Client: The target is tubulin-specific chaperone A from Agaricomycetidae, with this sequence: MSDPASIRRQLKIKTGVATRLLKEGKMYQQEAQDQQRKLDKLSAEMTEEWDVKNATRMMEEADRMIKDSSQRIGNALEDLKAIVLSAKLALGENPDLLNAEKALMEAEKGLDVAIV

The starting nanobody is: QVQLQESGGGSVQAGGSLRLSCVASGSISRPHTMDWYRQAPGKQRELVAGIYGGVPLKYGDFVKGRFTISRDNAKNTVYLQMDSLKPEDTAVYYCAADVKKLIGGDTYYWGHGTQVTVSS

Predicted structure:
């Protein structure tokens, strides 16, 4: 039988993991966006074969970082959803549950928002 | 949500030129690649050209230097300059964007296509 203290502990841990991964993922997206803007400014000067190879490597690296981050975020959000369901059954009003629910809501709401 | 709208298609004689445009709107400011694809009747869709950050990354083998992809970042517009057109280039040309998302993974967004017809 999962006790309330164990459920609260899992809520804190899984909320923290999800929150950190989301921040890191947004950082990778911002870095890739800045890279793309830099390439846009420099593209007229990037006409040699080496420049194309370099741009390709930069694109592939950014893609890989974002895809890896997306996989880790997806796993963390699944874990968090599972413990939130358990917590709703076992806990009443609880700050750790509210924080976990907020993290899930912000993840569902905000990851497709364009960075201006 | 990303929306793509192609324009510039039409009919030309072999040896002629056309310039296709693709205007992107919505949440396109995230990191993305932009591609042109084409599909002739009864054939599978095939890559024509791809661009990242204003740098052309690749062209389909059939292009052989005849097409040039370019990007106007200020207008969120990608172009395909098509020269020395052949009847074999007759197809519907589609603009696509591969937007790098954190949730849901990468997602291709497709335009509605623009018809290019090259007659002898």
């Amino acid at each position: 039988m999962s006790d309330p203290a164990s459920i609260r502990r899992q809520l804190k841990i899984k909320t923290g993991v999800a929150t950190r991964l989301l921040k890191e993922g947004k950082m990778y997206q911002q870095e890739a966006q800045d890279q793309q803007r830099k390439l846009d400014k420099l593209s007229a000067e990037m006409t040699e074969e080496w420049d194309v190879k370099n741009a390709t490597r930069m694109m592939e690296e950014a893609d890989r970082m974002i895809k890896d981050s997306s996989q880790r975020i997806g796993n963390a959000l699944e874990d968090l959803k599972a413990i939130v369901l358990s917590a709703k059954l076992a806990l009443g009003e609880n700050p750790d549950l509210l924080n976990a629910e907020k993290a899930l809501m912000e993840a569902e709401k905000g990851l497709d928002v364009a960075i201006v | 949500q990303v929306q793509l709208q192609e324009s510039g298609g039409g009919s030309v004689q072999a040896g002629g030129s056309l310039r296709l445009s693709c205007v992107a709107s919505g949440s396109i400011s995230r990191p993305h690649t932009m591609d042109w694809y084409r599909q002739a009747p009864g054939k599978q869709r095939e890559l024509v050209a791809g661009i990242y950050g204003g740098v052309p990354l690749k062209y389909g083998d059939f292009v052989k230097g005849r097409f040039t992809i370019s990007r106007d970042n200020a207008k969120n517009t990608v172009y395909l300059q098509m020269d020395s057109l052949k009847p074999e280039d007759t197809a519907v040309y589609y603009c696509a964007a591969d937007v790098k998302k954190l949730i849901g993974g990468d997602t291709y967004y497709w335009g509605h296509g623009t018809q290019v017809t090259v007659s002898s």

Consultant: Every structure and outcome here comes from prediction, and none has been measured.

Client: Numbering sequentially along each chain, the first step puts tyrosine in place of both Arg30 and Leu102 in the binder. What happens?

Consultant: The pair is predicted to boost binding and becomes the working design. In CDR1, Arg30 lay against target Gln29 and Asp112; Tyr30 lies along Gln33, Gln36 and Arg37 and hydrogen-bonds to Asp40. In CDR3, Tyr102 keeps leucine's contacts with target Gly25, Lys26, Gln29, Ser70 and Ile73, gives up Leu111 and adds a backbone hydrogen bond with Gln29. The binder also shifts, so this step cannot divide the credit.

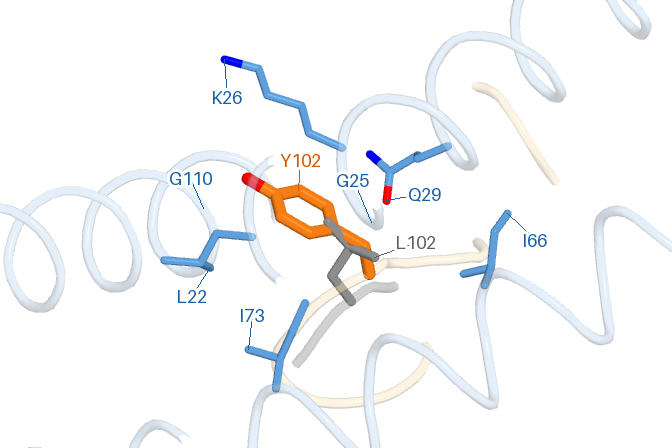
Tyrosine (orange) in place of Leu102 (gray), with target residues in blue, including Gly25, Lys26, Gln29 and Ile73. The close-ups each come from a single predicted structure, whose polar contacts are dashed; the description keeps to bonds found in a majority of the models.

Client: What about phenylalanine in place of Tyr52, with lysine in place of Tyr102?

Consultant: That ranks far lower, with no reliable placement on the target. Tyr52 in CDR2 touches target Gln36 and Met59 and hydrogen-bonds to the backbone of Ala32. Phenylalanine lacks the hydroxyl, while lysine at 102 would bring positive charge near target Lys26. Either could be responsible.

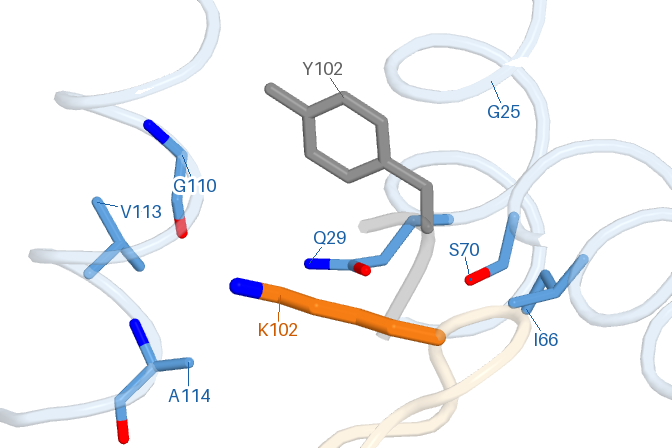
Lysine in place of Tyr102, superimposed on the earlier pose, near target Gly25, Gln29 and Ser70.

Client: And threonine in place of His32, with serine in place of Tyr102?

Consultant: This is expected to be a weaker binder. Thr32 keeps the backbone hydrogen bond with target Gln36. Ser102 hydrogen-bonds with Gly25, Gln29 and Ser70 but no longer reaches Lys26 or Ile73, and binder Tyr30 leaves Gln33, Gln36 and Arg37. Lost ring packing is a plausible cause, though the replacements are not separated.

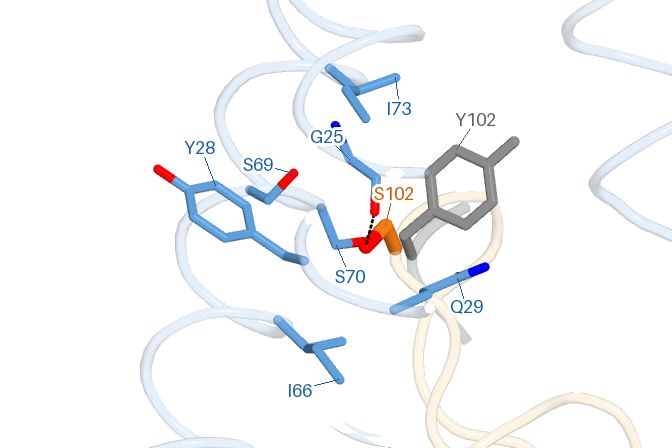
Serine in place of Tyr102, with target Gly25, Gln29, Ser70 and Ile73.

Client: How does phenylalanine in place of Gly54 fare?

Consultant: It ranks higher and joins both tyrosines in the working design. Gly54 in CDR2 had no steady contact, whereas the ring rests on target Leu39 and Thr47, probably covering nonpolar surface that glycine cannot. Binder Val55 gives up Leu39, and Tyr102 gains target Leu22.

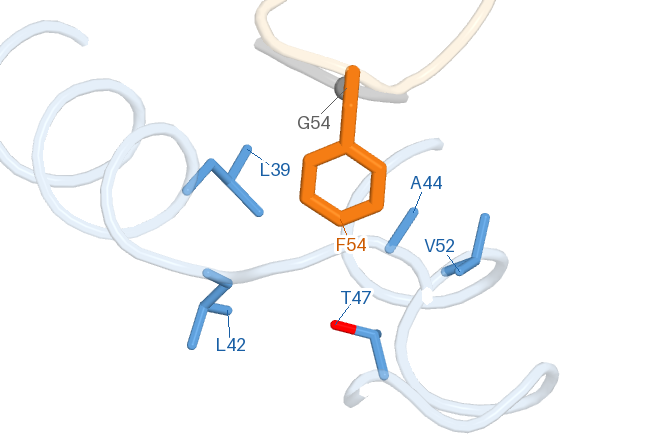
Phenylalanine in place of Gly54, beside target Leu39, Leu42 and Thr47.

Client: Does isoleucine in place of Leu57 matter?

Consultant: It is predicted to diminish binding greatly. Leu57 in CDR2 only grazes target Thr56, Met59 and Glu60, and Ile57 holds no steady contact. The binder shifts, taking its Pro31 off target Gln29 and Ala32. Branching nearer the backbone may disturb the loop, since such light contacts hardly explain the drop.

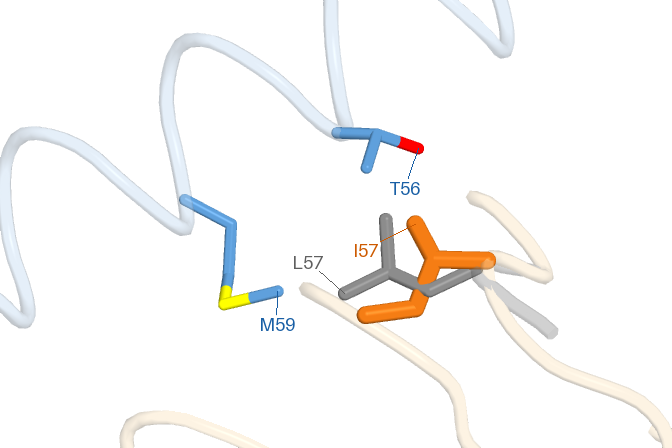
Isoleucine in place of Leu57, with the old binder superimposed on the new pose, near target Thr56 and Met59.

Client: Suppose we have serine in place of Val55 and methionine in place of Leu57?

Consultant: The design ranks much lower and finds no dependable pose. Val55 normally sits against target Thr56, and serine offers less nonpolar surface there. Methionine makes position 57 more flexible. Neither can be blamed individually.

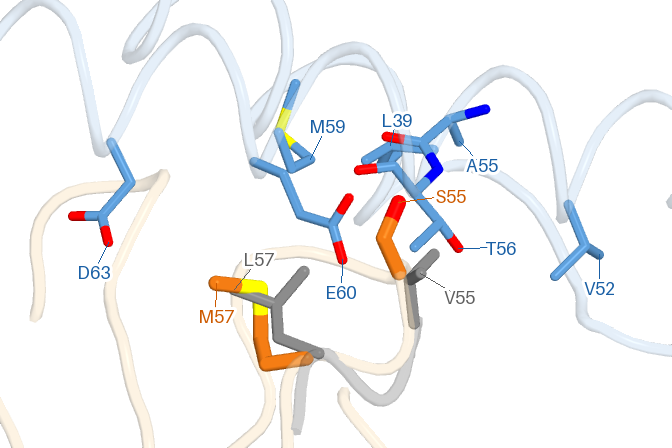
Serine in place of Val55 and methionine in place of Leu57, superimposed on the earlier pose, near target Thr56, Met59 and Glu60.

Client: What does proline in place of Lys100 do?

Consultant: A far weaker binder is expected, and its position is uncertain. Lys100 in CDR3 forms a salt bridge with target Asp63 and leans on Ile66. Proline has neither the charge nor the reach, and it constrains the backbone, all of which could contribute.

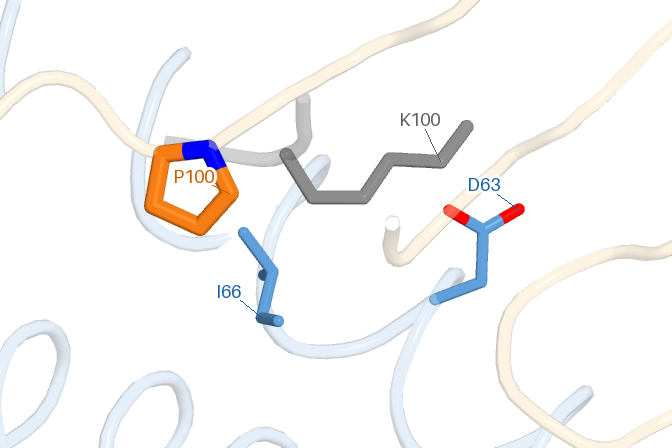
Proline in place of Lys100, superimposed on the earlier pose, near target Asp63 and Ile66.

Client: And leucine in place of Tyr102, restoring the starting residue?

Consultant: That reversal ranks far below the working design. Leucine regains target Leu111 but loses Leu22 and the backbone hydrogen bond with Gln29. Binder Lys100 also leaves target Ile66, and Ile103 leaves Gly110. This isolates the value of Tyr102, which seems to seat CDR3 better than a purely hydrophobic side chain.

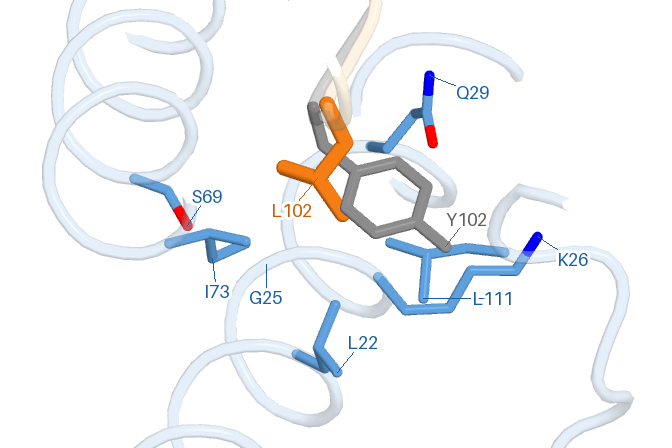
Leucine in place of Tyr102, among target Leu22, Gly25, Lys26, Ile73 and Leu111.

Client: How about valine in place of Pro31?

Consultant: Predicted binding falls sharply. Pro31 nestles against target Gln29, Ala32 and Gln33, whereas valine just brushes Gln36. The binder moves, and its Tyr30 loses target Arg37 and Asp40. Proline's rigid ring probably both fits this patch and holds CDR1 in shape.

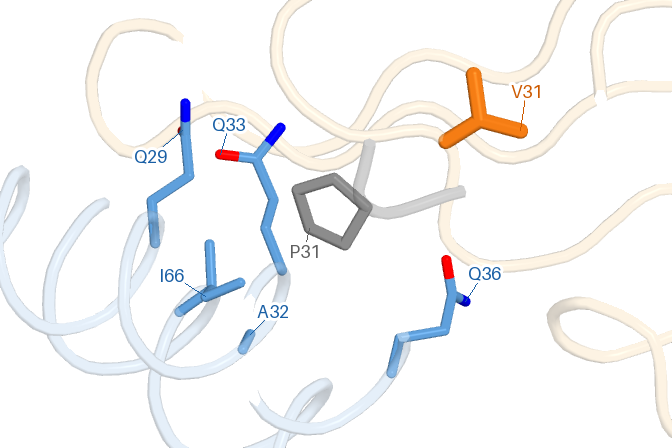
Valine in place of Pro31, with target Gln29, Ala32, Gln33 and Gln36.

Client: What comes of serine in place of Tyr30?

Consultant: It ranks much lower. Serine hydrogen-bonds to target Gln29 but abandons the stretch from Gln33 to Asp40 that tyrosine covers. Binder Phe54 loses target Leu39 too. A hydroxyl apparently needs the ring to carry it as far as Asp40 and supply packing along the way.

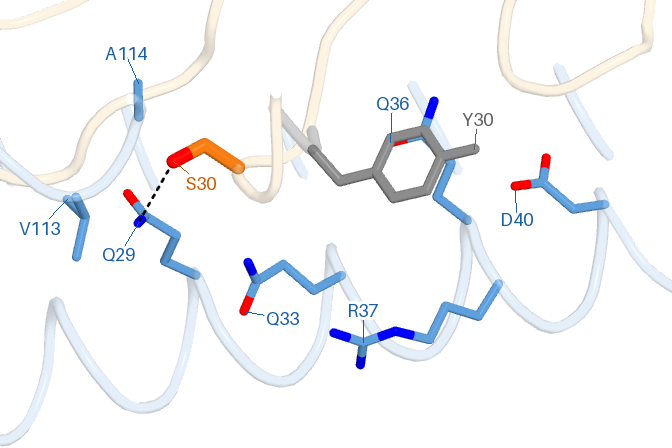
Serine in place of Tyr30, with target Gln29, Gln33, Gln36, Arg37 and Asp40.

Client: Next is alanine in place of Val55, with threonine in place of Ile103.

Consultant: Together they are predicted to diminish binding severely, and no convincing pose emerges. Ile103 in CDR3 fills a largely nonpolar patch of target Ile73, Ala107, Gly110 and Leu111, which should suit a smaller, polar threonine poorly. Alanine also offers less to target Thr56, so the cause stays ambiguous.

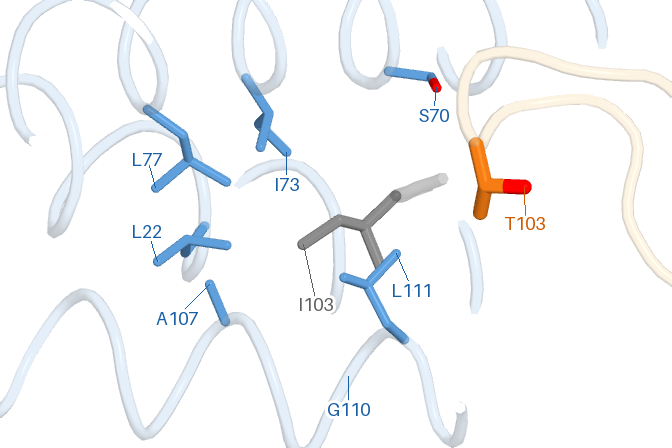
Threonine in place of Ile103, superimposed on the earlier pose, among target Ile73, Ala107, Gly110 and Leu111.

Client: And serine in place of Gly53, with isoleucine in place of Leu57?

Consultant: This pair ranks far lower, without a trustworthy pose. Gly53 skims target Gln36 and Asp40, where a side chain might crowd the loop. But Ile57 already carries a large penalty alone, so we learn little about serine.

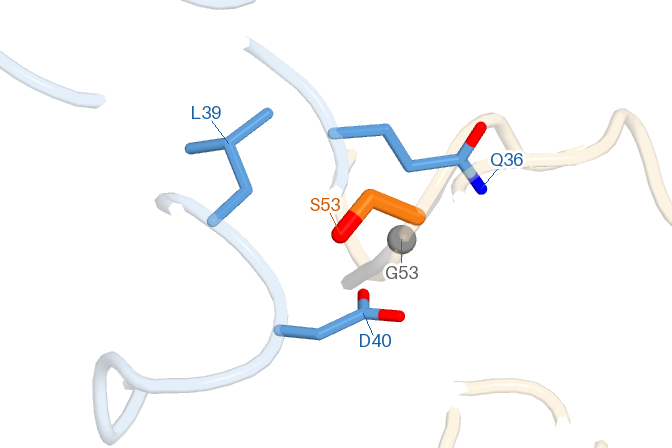
Serine in place of Gly53, superimposed on the earlier pose, near target Gln36, Leu39 and Asp40.

Client: What is the effect of lysine in place of His32?

Consultant: The expectation is a much weaker binder, with no settled placement. His32 has a backbone hydrogen bond with target Gln36, which lysine could in principle keep, as threonine did. The contacts leave this result unexplained.

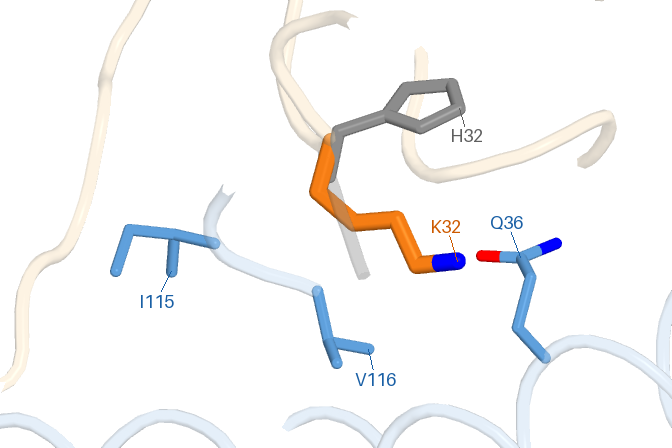
Lysine in place of His32, with target Gln36, Ile115 and Val116.

Client: How does tyrosine in place of Lys101 turn out?

Consultant: It ranks far lower, and the complex is too uncertain to read. Lys101 in CDR3 only lightly meets target Gln29, Ile66, Ser70 and Leu111. A ring might crowd that space or reshape the loop, but the contacts do not settle it.

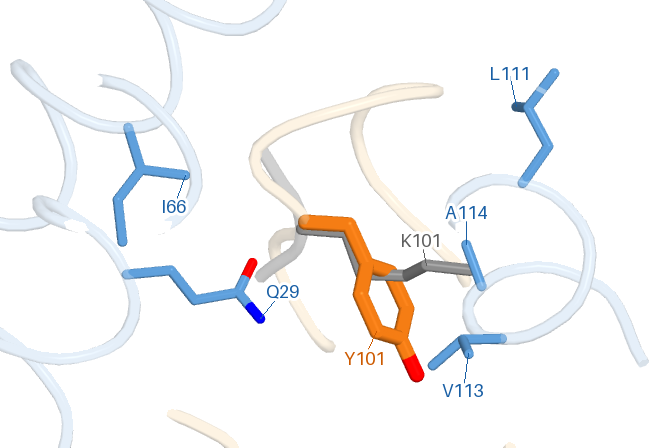
Tyrosine in place of Lys101, with target Gln29, Ile66 and Leu111.

Client: What about valine in place of Pro56, with isoleucine in place of Leu57?

Consultant: These are predicted to diminish binding substantially. Both original residues graze target Thr56; neither replacement keeps a steady contact, and the binder adopts a different pose. Losing proline may loosen CDR2, though Ile57 could account for the drop by itself.

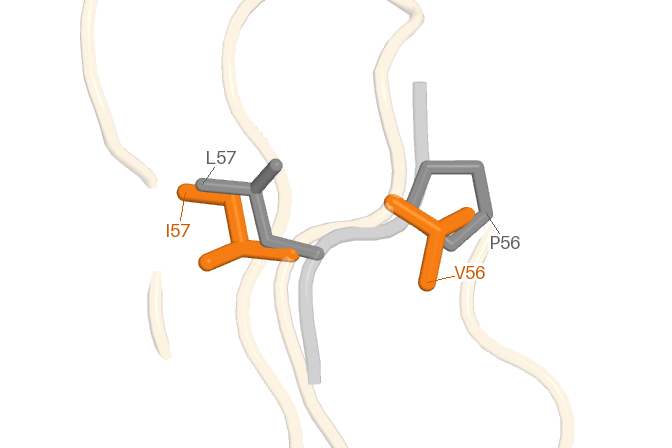
Valine in place of Pro56 and isoleucine in place of Leu57, with the old binder superimposed on the new pose and no target residue near enough to draw.

Client: And isoleucine in place of Leu57, combined with proline in place of Lys100?

Consultant: The combination ranks much lower, as each does alone. The binder shifts, leaving Ile57 brushing target Lys67 and Pro100 brushing Leu111. The salt bridge with target Asp63 is gone, and binder Tyr30 loses Arg37 and Asp40. New contacts, such as binder Tyr52 against Asp63, evidently do not compensate.

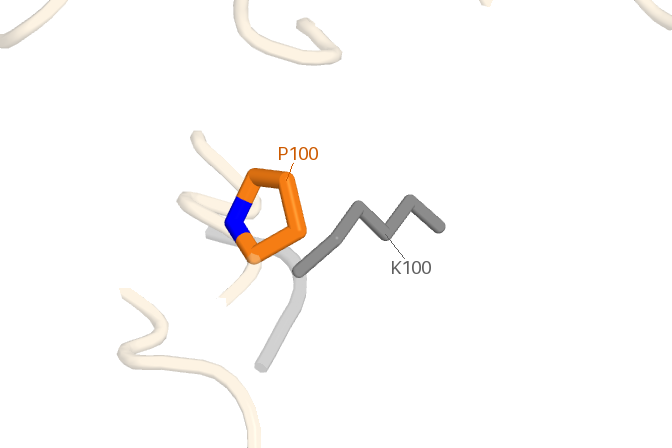
Proline in place of Lys100, with the old binder superimposed on the new pose and no target residue within drawing range.

Client: What happens with threonine in place of Val55?

Consultant: A weaker binder is expected. Threonine has valine's shape and still rests on target Thr56, but target Asp40 loses its packing with binder Tyr30 and its hydrogen bond with framework Asn73. Trading a methyl for a hydroxyl may subtly alter how CDR2 sits.

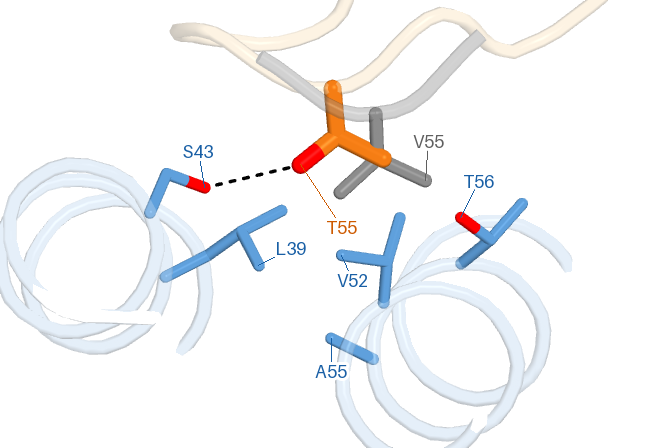
Threonine in place of Val55, near target Leu39, Val52, Ala55 and Thr56.

Client: And arginine in place of Tyr30, as in the starting design?

Consultant: It ranks far lower. Arginine turns toward target Gln29, Val113 and Ala114 and hydrogen-bonds to the backbone of Asp112, leaving the stretch from Gln33 to Asp40. As with serine, binder Phe54 loses target Leu39, which suggests that Tyr30 also helps keep CDR2 in position.

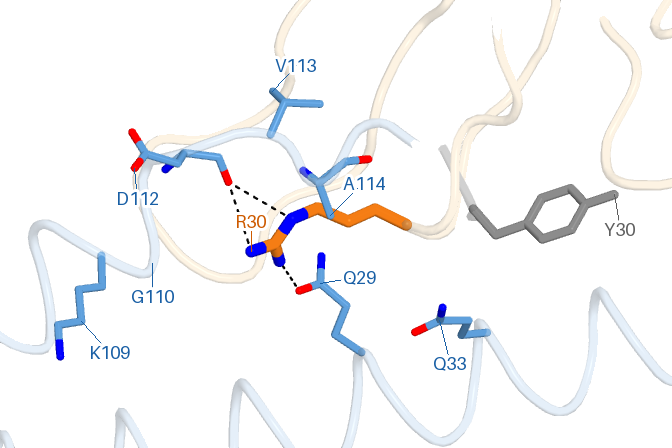
Arginine in place of Tyr30, with target Gln29, Asp112, Val113 and Ala114.

Client: Which design comes out best overall?

Consultant: The working design from the fourth step, with tyrosine in place of Arg30 and Leu102 and phenylalanine in place of Gly54. It ranks far higher than the start, although its predicted interface is only moderately confident. Its sequence is: QVQLQESGGGSVQAGGSLRLSCVASGSISYPHTMDWYRQAPGKQRELVAGIYGFVPLKYGDFVKGRFTISRDNAKNTVYLQMDSLKPEDTAVYYCAADVKKYIGGDTYYWGHGTQVTVSS

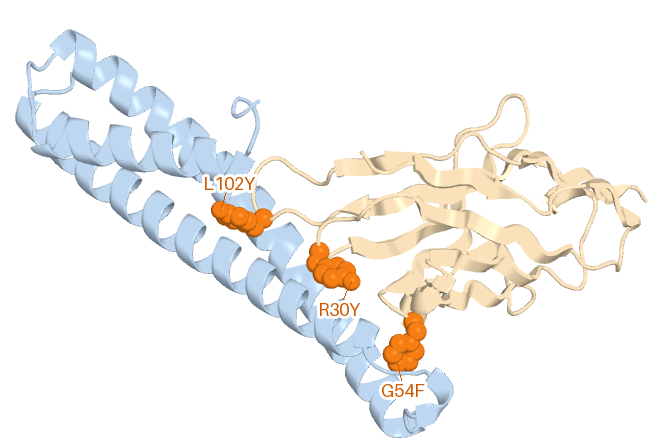
The final complex, with the target pale blue, the binder pale orange and the side chains that differ from the start as orange spheres.

Client: So what does this target want from a binder?

Consultant: The predictions favor an aromatic side chain in each loop: Tyr30 lying along the target helix and hydrogen-bonding to Asp40, Phe54 covering target Leu39 and Thr47, and Tyr102 spanning target Leu22, Gly25, Lys26, Gln29 and Ile73. Single replacements support all three. They also favor keeping rigid Pro31 against target Ala32, nonpolar Val55 against Thr56, and Lys100 opposite Asp63, though only proline is compared with that lysine.

Binder Tyr52, with its hydrogen bond to target Ala32, and hydrophobic Ile103, beside target Ile73 and Leu111, look worth keeping, but they change only in pairs, so that evidence is weaker.

The predictions disfavor serine or arginine at binder position 30, leucine at 102, and removing the proline at 31 or adding one at 100. Isoleucine at 57, lysine at 32 and tyrosine at 101 also rank far lower, so a side chain that scarcely touches this target is not necessarily free to change.